# Nanobody variants against a DPANN polymerase nucleotidyl transferase domain-containing protein

The target was a polymerase nucleotidyl transferase domain-containing protein from the DPANN group.

Target sequence: MGWREDLDRFRGLVEKEYSPEKIILFGSRARGDEFTDSDVDLLIVSEKFENMSFRERMIKMQFLWEGDELLEALCYTPDEFEKKKRQFGIVKKGVEEGIAI

Starting nanobody, numbered sequentially along the chain: QVQLVESGGGSVQAGGSLRLSCAASGSGFSLLLMGWYRQAPGKQRELVAAIASDGETDYADFVKGRFTISRDNAKNTVYLQMNSLKPEDTAVYYCKARPPRRNPDLDKYAYWGQGTQVTVSS

Predicted complex (target, then binder):
């Protein structure tokens, strides 16, 4: 069972529950230089994360993820995302180097 | 390294109740998430309920109000109390667990039980 198949299933579940404006795959799996045990790194942007803590958002994504890999899902509201993508760091790099899925 | 053993499945009539248990063994660390998935014939596997080590829970929309998940952290055991069962709940129920992040001794972060059958007859 491939991580891409697991990711496609995960995307469908997230779209159903959170109607995200965007989901961006970044990191080694977006570049194609991953190891078998590399994380799956995602940026997820949805208005439905309003009134959820960052921990609650992470836990909810872990509930939906069925793959064997460790999921790193960074979940932001649109307002939070716009602020974060202007700052040097992982969100800016993810926007610059990632793949919308 | 982590082994999950389900119990409590079986056959009941519609309106009945069952309690599933899943005990995790083979690890010296708390599991971050434990939960239950189900798969009926010809359908995709779907989340039923999950509970984090801090007690935070999530339920699929189709089972809220009828099922209750709980866990005993000292025993690394998760329970699913299933009330008001319907024929549509007939499926194999799988326990799932995720270890904590950033454990260098692990090469995967999802563990599954072998499943227990739940059959609800009308």
């Amino acid at each position: 069972m491939g991580w891409r198949e697991d990711l496609d299933r995960f995307r469908g579940l997230v779209e159903k529950e959170y109607s995200p404006e965007k989901i961006i795959l970044f990191g080694s799996r977006a570049r194609g230089d991953e190891f078998t045990d590399s994380d799956v790194d995602l940026l997820i942007v949805s208005e439905k994360f309003e009134n959820m803590s960052f921990r609650e958002r992470m836990i909810k994504m872990q509930f939906l993820w069925e793959g064997d890999e460790l999921l790193e899902a960074l979940c932001y509201t649109p307002d939070e995302f716009e602020k974060k993508k202007r700052q040097f760091g992982i969100v800016k790099k993810g926007v610059e180097e990632g793949i919308a899925i | 390294q982590v082994q999950l053993v389900e119990s409590g499945g079986g056959s009941v009539q519609a309106g009945g109740s069952l309690r599933l248990s899943c005990a995790a063994s083979g690890s010296g660390f708390s599991l971050l998430l434990m939960g239950w998935y189900r798969q009926a014939p010809g359908k995709q596997r779907e989340l039923v309920a999950a509970i984090a080590s801090d007690g935070e829970t999530d339920y699929a929309d189709f089972v809220k109000g009828r099922f209750t998940i709980s866990r005993d952290n000292a025993k690394n055991t998760v329970y699913l109390q299933m009330n008001s069962l319907k024929p549509e709940d007939t499926a194999v129920y799988y326990c799932k667990a995720r270890p904590p992040r950033r454990n260098p001794d692990l090469d995967k972060y999802a563990y599954w039980g072998q499943g227990t059958q739940v059959t609800v007859s009308s």

All structures and outcomes described here were computational predictions, not laboratory measurements.

## R101V

The starting nanobody served as the initial working design. Its CDR3 residue R101, which lay against target L70 and formed a salt bridge with target E72, was replaced by valine. The edit was predicted to weaken binding greatly and was discarded. The variant could not be placed reliably on the target, possibly because valine has neither the reach nor the charge to pair with E72.

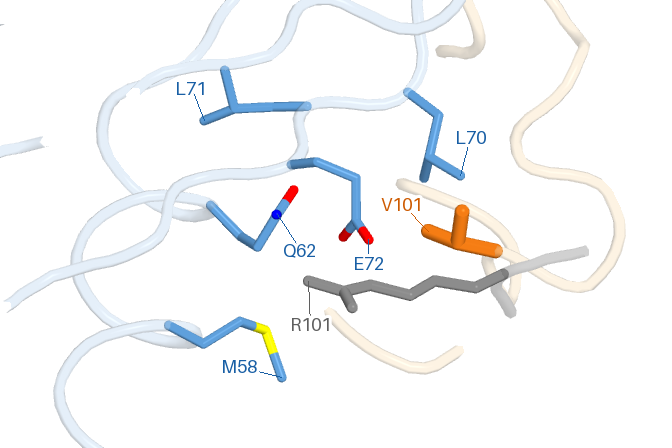
R101V overlaid on the earlier pose near target L70 and E72, with the old side chain gray, the new one orange and target residues blue. Only one of the repeated predictions is pictured each time, with dashes for its possible hydrogen bonds; the text goes by what most predictions agree on, which may be fewer bonds.

## L33F and I51Y

Binder L33 in CDR1 contacted target I59, Q62 and F63, while I51 in CDR2 only grazed F63. With both edits, the variant underperformed in silico and was set aside. Its binding mode was uncertain. Added aromatic bulk may have crowded the surface around F63, although neither edit was tested alone.

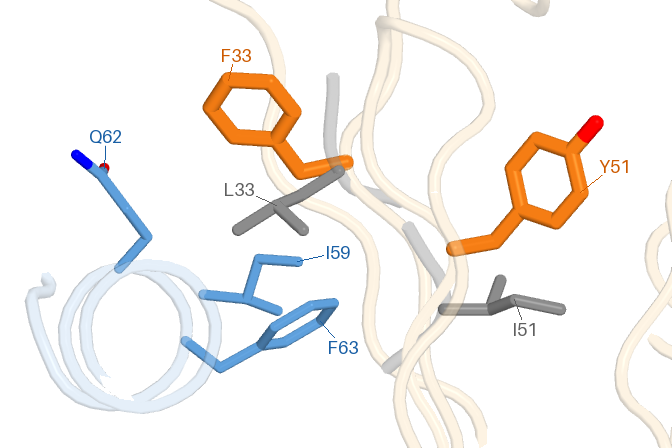
L33F and I51Y with target I59, Q62 and F63.

## A50V and K96L

In CDR2, A50 rested against target F63, and in CDR3, K96 hydrogen-bonded to the backbone of target W65. Editing both caused a large predicted loss, and the working design was unchanged. No dependable complex emerged. Leucine cannot supply lysine's side-chain hydrogen bond, and valine may have been too bulky beside F63, so either edit could have been responsible.

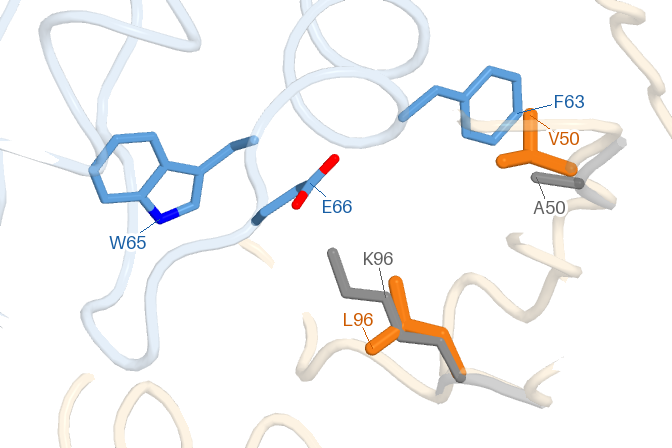
A50V and K96L overlaid on the earlier pose, with target F63, W65 and E66.

## D54R and D58N

These CDR2 edits removed two salt bridges, from binder D54 to target R55 and from binder D58 to target K60. Predicted affinity increased, and the variant became the working design.

R54 lay against target R55 despite their like charges, and N58 contacted target F63. Binder L32 took over a contact with target I59 from L33, while framework Y37 and R45 lost hydrogen bonds. The interface may have settled into a better overall fit, but the contacts did not clearly explain the gain, and neither edit could be credited alone.

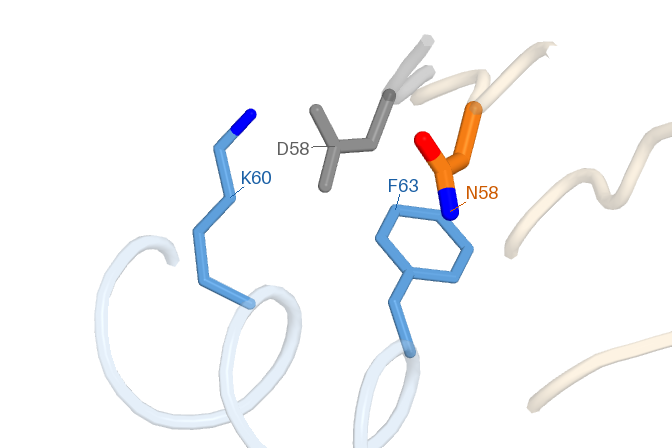
D58N with target K60 and F63.

## A110Y

Binder A110 in CDR3 made only marginal contact with target G67 and D68. Tyrosine here was predicted to impair binding severely and was not retained. The new ring merely brushed target D68 and L70, and the nanobody shifted, separating its L32 from target I59 and its Y109 from L70. Binder R98 and R102 found new contacts, but the movement suggested that the original arrangement had little room for tyrosine.

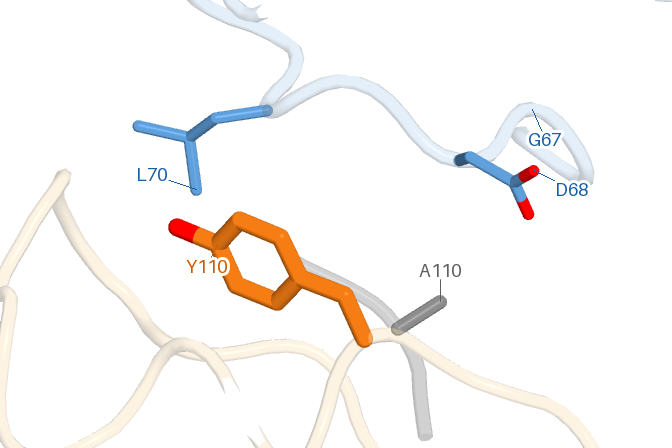
A110Y with target G67, D68 and L70.

## R102T

R102 in CDR3 hydrogen-bonded to the backbone of target D37 and formed a salt bridge with target D39. On its replacement by threonine, predicted affinity fell sharply, so arginine stayed. The variant's position on the target was unresolved. A short, neutral side chain was probably unable to engage this acidic loop.

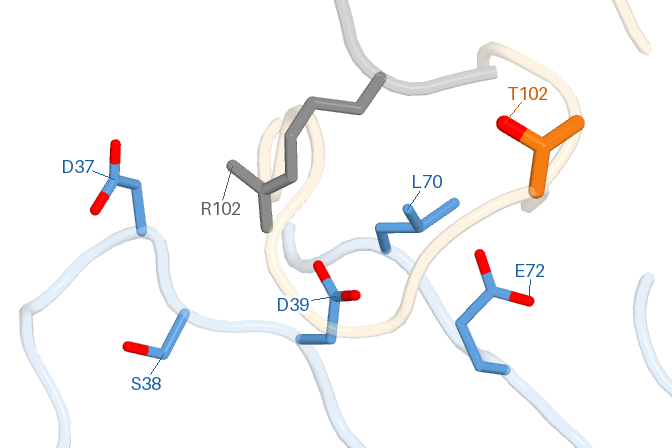
R102T overlaid on the earlier pose, with target D37, D39 and E72.

## L32Y

The CDR1 residue L32, which contacted M58 and I59 on a target helix, was changed to tyrosine. This variant outperformed the working design in silico and replaced it.

Y32 itself had no persistent contact with the target. However, binder K96 gained a salt bridge with target D68 and a hydrogen bond to the G67 backbone, and binder R98 exchanged its bond to the G67 backbone for one to that of target Q62. Binder Y109 left target L70. The benefit was probably indirect, arising from how CDR3 was seated.

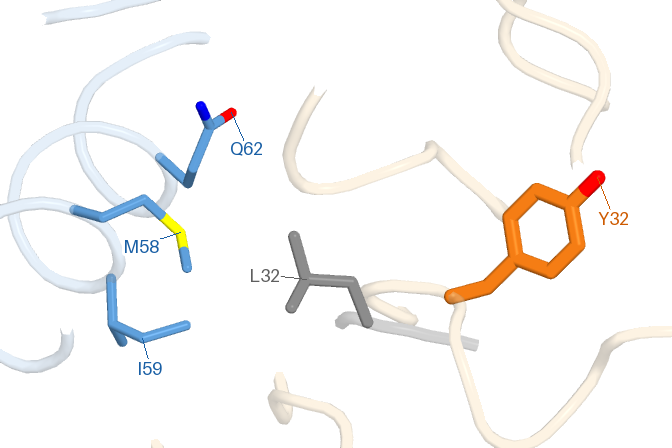
L32Y with target M58, I59 and Q62.

## S53Y and N58L

Within CDR2, S53 scarcely reached target R55, whereas N58 lay against target F63. The paired edits were predicted to weaken binding substantially, and both were dropped. Modelling gave no trustworthy arrangement of the two proteins. Tyrosine may have been too large near R55, or leucine a poor substitute for the polar amide, but their effects could not be separated.

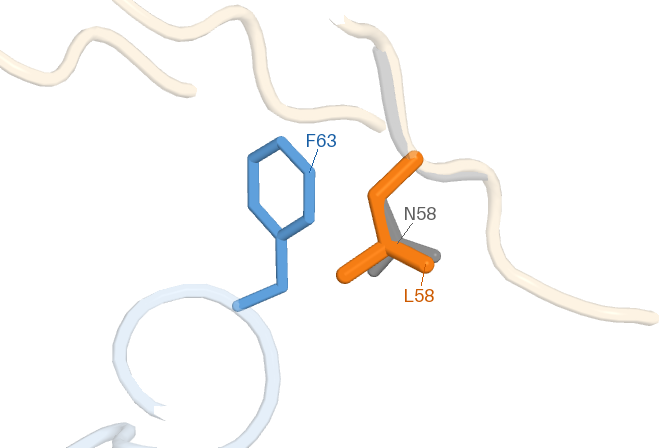
N58L overlaid on the earlier pose, with target F63.

## E56R and R98N

Binder E56 in CDR2 formed a salt bridge with target R55 and contacted F63. Binder R98 in CDR3 hydrogen-bonded to target Q62 and to the backbones of Q62 and W65, and also leaned against W65. Replacing both produced a large predicted loss, and the working design stood.

The variant lacked a well-defined binding mode. Arginine at binder position 56 would face a like charge, and asparagine at 98 was probably too short to sustain the hydrogen-bond network. Either change might have sufficed.

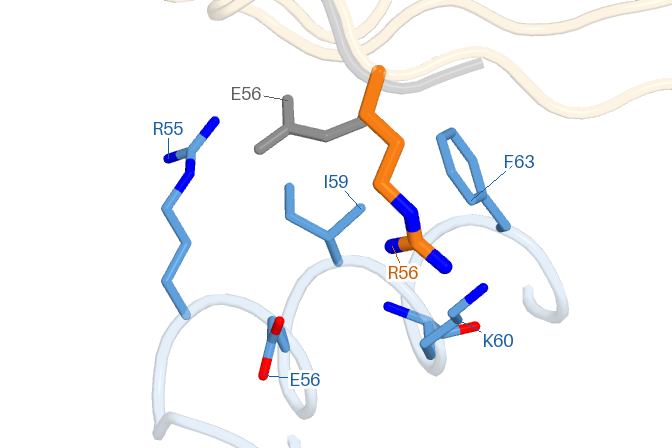
E56R overlaid on the earlier pose, with target R55, I59 and F63.

## P100Y and K108G

In CDR3, the backbone of P100 hydrogen-bonded to target Q62, while K108 bonded to the target D37 backbone and paired with D39. The two edits left predicted affinity essentially unchanged and were not carried forward.

Y100 kept the backbone bond and added packing against target M58, I59 and Q62, whereas G108 made no lasting contact. Binder R98 gained contact with target D68, but R102 lost its salt bridge to target D41 and its backbone bond and packing with E72. The gains and losses may have cancelled.

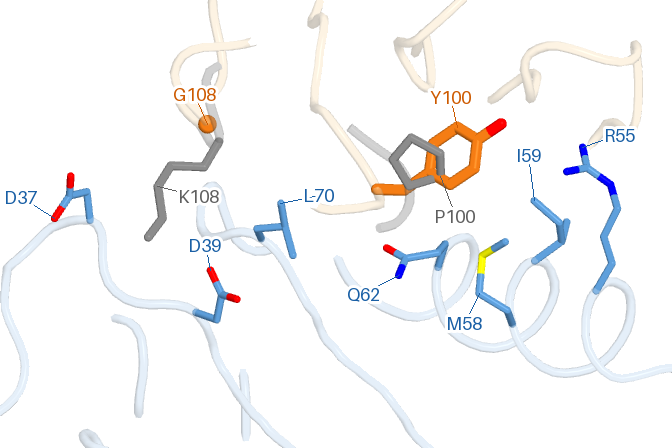
P100Y and K108G with target D37, D39, M58, I59 and Q62.

## Y109G

Binder Y109 in CDR3, by now resting against target D37, was reduced to glycine. The edit was predicted to strengthen binding and entered the working design. G109 only skimmed target D68, so new contacts did not account for the result. Removing the ring, or making the backbone more flexible, may have eased the fit of CDR3 against the target's acidic loops.

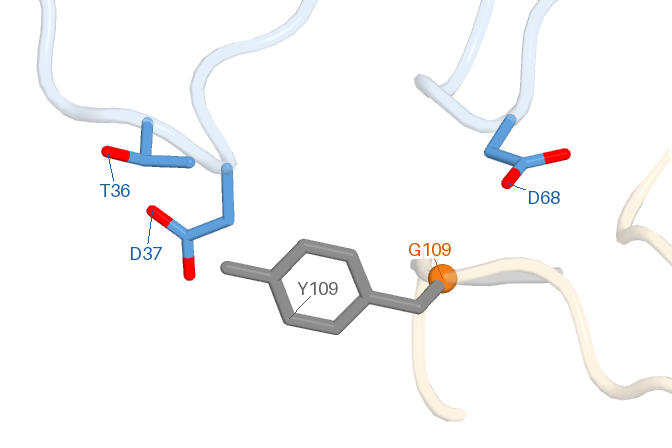
Y109G with target T36, D37 and D68.

## R102F

In the working design, binder R102 formed salt bridges with target D39, D41 and E72, contacted L70 and E72, and hydrogen-bonded to E72 through its backbone. The phenylalanine variant underperformed by a wide margin in silico and was discarded. No reliable complex was obtained. Together with the threonine result, this suggested that the acidic cluster called for a positive charge, which hydrophobic bulk could not replace.

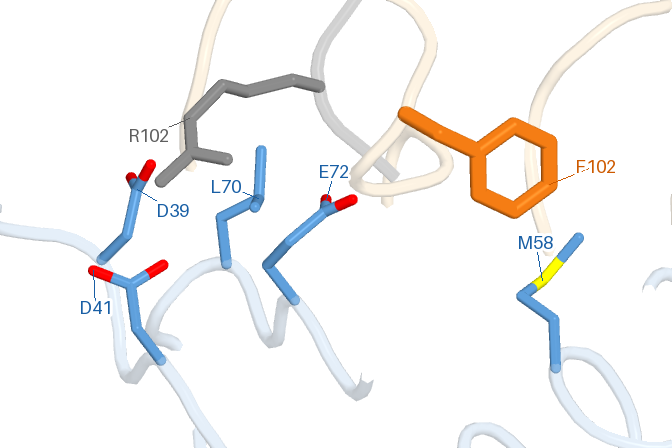
R102F overlaid on the earlier pose, with target D39, D41, L70 and E72.

## N58Y

Binder N58, still in contact with target F63, was changed to tyrosine. Predicted affinity decreased, and asparagine was kept. Y58 touched both F63 and the neighboring target L64, so the broader contact did not explain the loss. The site may have suited a compact amide better than a large ring.

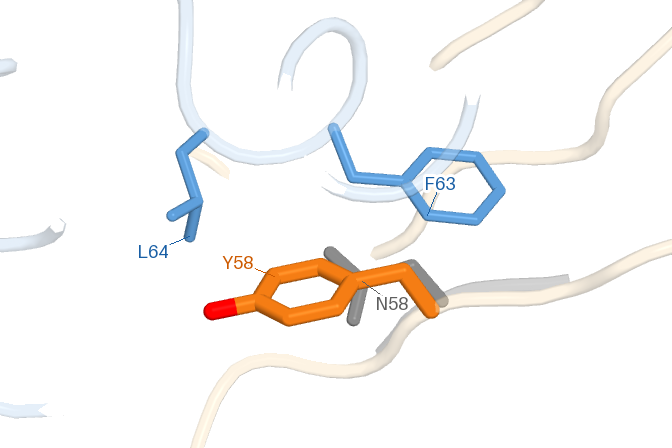
N58Y with target F63 and L64.

## R54N and N58R

Binder R54 lay alongside target R55, and binder N58 alongside target F63. Swapping these two CDR2 residues was predicted to impair binding markedly, and the working design remained as it was.

N54 had no consistent partner, although R58 still reached F63. Binder E56 switched its salt bridge from target R55 to K60, and A52 lost contact with target I59. Binder R98 traded its bond to the target Q62 backbone for bonds to those of G67 and E69. The edits appeared to loosen the hold on the target helix, though their separate contributions were unknown.

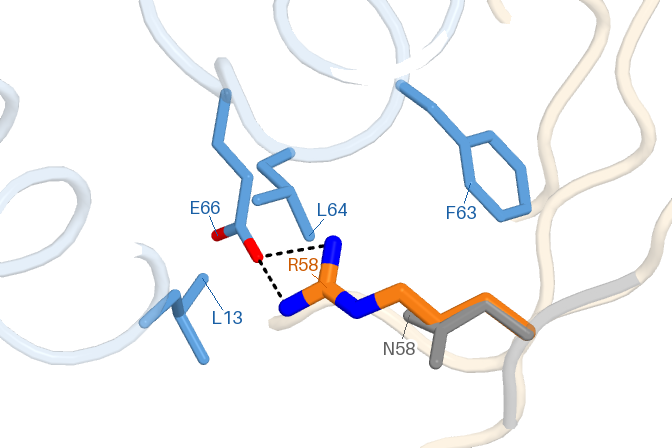
N58R with target F63 and L64, with the previous binder overlaid on the new pose.

## N58S

Serine was next substituted for binder N58, the CDR2 residue adjoining target F63. A large predicted loss followed, and the edit was rejected. The variant could not be positioned with confidence. Serine, although polar, may have been too short to cover F63. Since tyrosine had also fared worse, the position seemed to favor asparagine's particular size and shape.

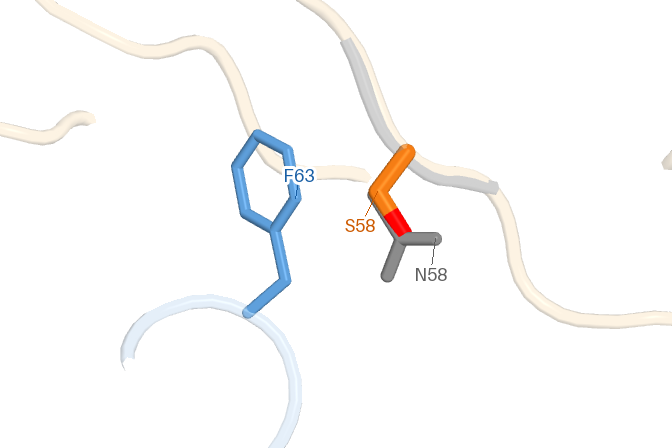
N58S overlaid on the earlier pose, with target F63.

## A52W

The small CDR2 residue A52 sat against target I59 and F63. With tryptophan in its place, predicted affinity dropped steeply, so alanine was retained. W52 contacted target M58, I59 and Q62 but not F63. Binder E56 also moved from F63 to I59, while framework Y37 and Q44 gained contacts with target E66 and R9, respectively. The bulky indole probably disrupted the close fit around F63.

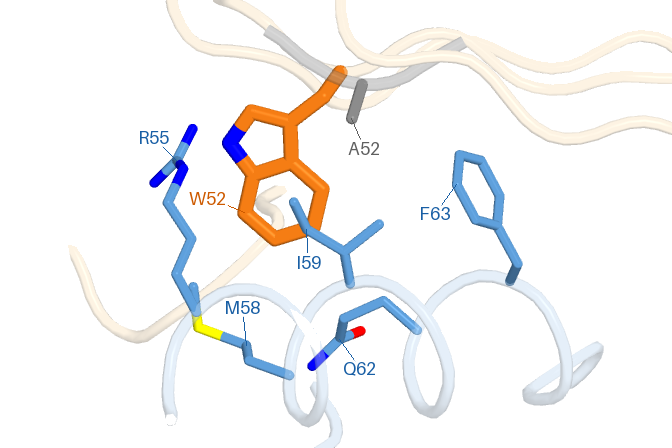
A52W with target M58, I59, Q62 and F63.

## S53D

Binder S53 in CDR2, at the fringe of contact with target R55, was changed to aspartate. The result was a predicted gain, and the variant became the working design. D53 formed a salt bridge with R55, and binder E56 added a contact with target I59. The short carboxylate probably complemented R55 and may also have offset the nearby positive charge of binder R54.

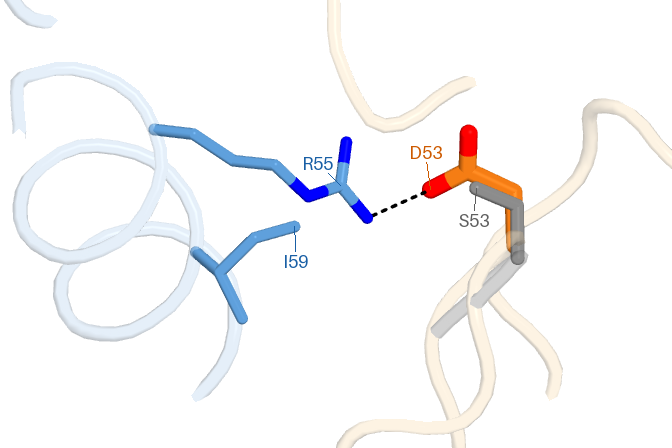
S53D with target R55 and I59.

## P100L

Binder P100 in CDR3, whose backbone hydrogen-bonded to target Q62, was replaced by leucine. Predicted binding was about the same, and proline stayed. Like tyrosine earlier, L100 preserved the bond and added contacts with target M58, I59 and Q62. The backbone interaction thus seemed to matter more than the side chain.

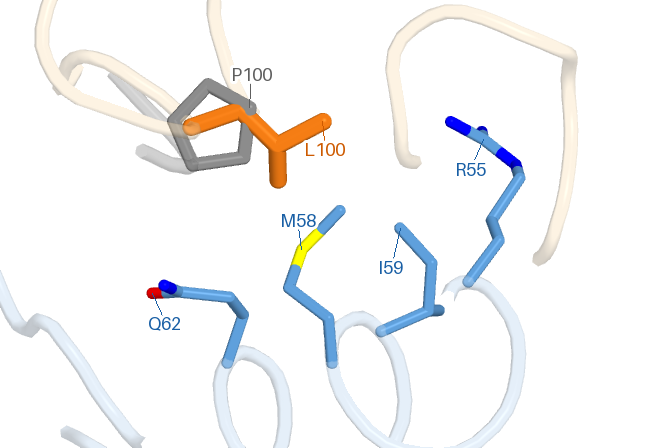
P100L with target M58, I59 and Q62.

## Final design and the target's preferences

The best design overall carried L32Y, S53D, D54R, D58N and Y109G. It showed a large predicted gain over the starting nanobody, and its interface was modelled with confidence.

Final sequence: QVQLVESGGGSVQAGGSLRLSCAASGSGFSLYLMGWYRQAPGKQRELVAAIADRGETNYADFVKGRFTISRDNAKNTVYLQMNSLKPEDTAVYYCKARPPRRNPDLDKGAYWGQGTQVTVSS

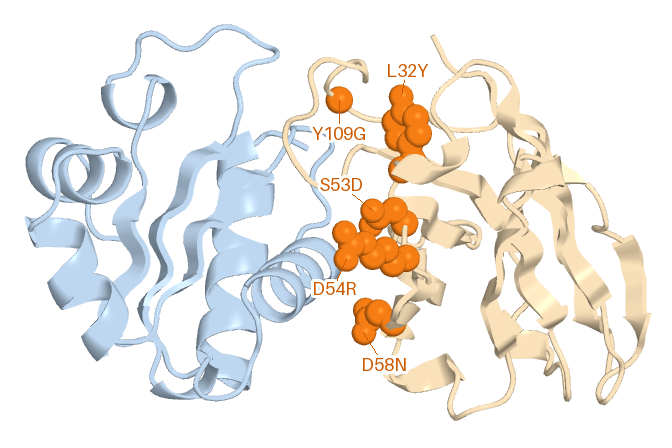
The final complex, with the target pale blue, the binder pale orange and side chains that differ from the start shown as orange spheres.

Along the target helix, the predictions favored a close fit around I59 and F63, supplied by binder L33, A50, A52, E56 and N58. Alanine was preferred to tryptophan at position 52, and asparagine to serine or tyrosine at 58. Target R55 was complemented by the acidic binder residues D53 and E56.

For the target's acidic loops and strand, the predictions favored long, basic CDR3 side chains. Binder R102 and K108 paired with target D39, and K96 with D68, while R98 hydrogen-bonded to Q62 and W65. Single edits supported keeping arginine at binder positions 101 and 102, whereas K96 and R98 were tested only in pairs. Tyrosine at 32 and glycine at 109 appeared to help indirectly, and position 100 tolerated larger side chains without benefit.

The predictions disfavored neutral replacements for R101 and R102, bulky rings at binder positions 52, 58 and 110, and shortening N58 to serine. Overall, they favored matched charges and a snug fit over added hydrophobic contact.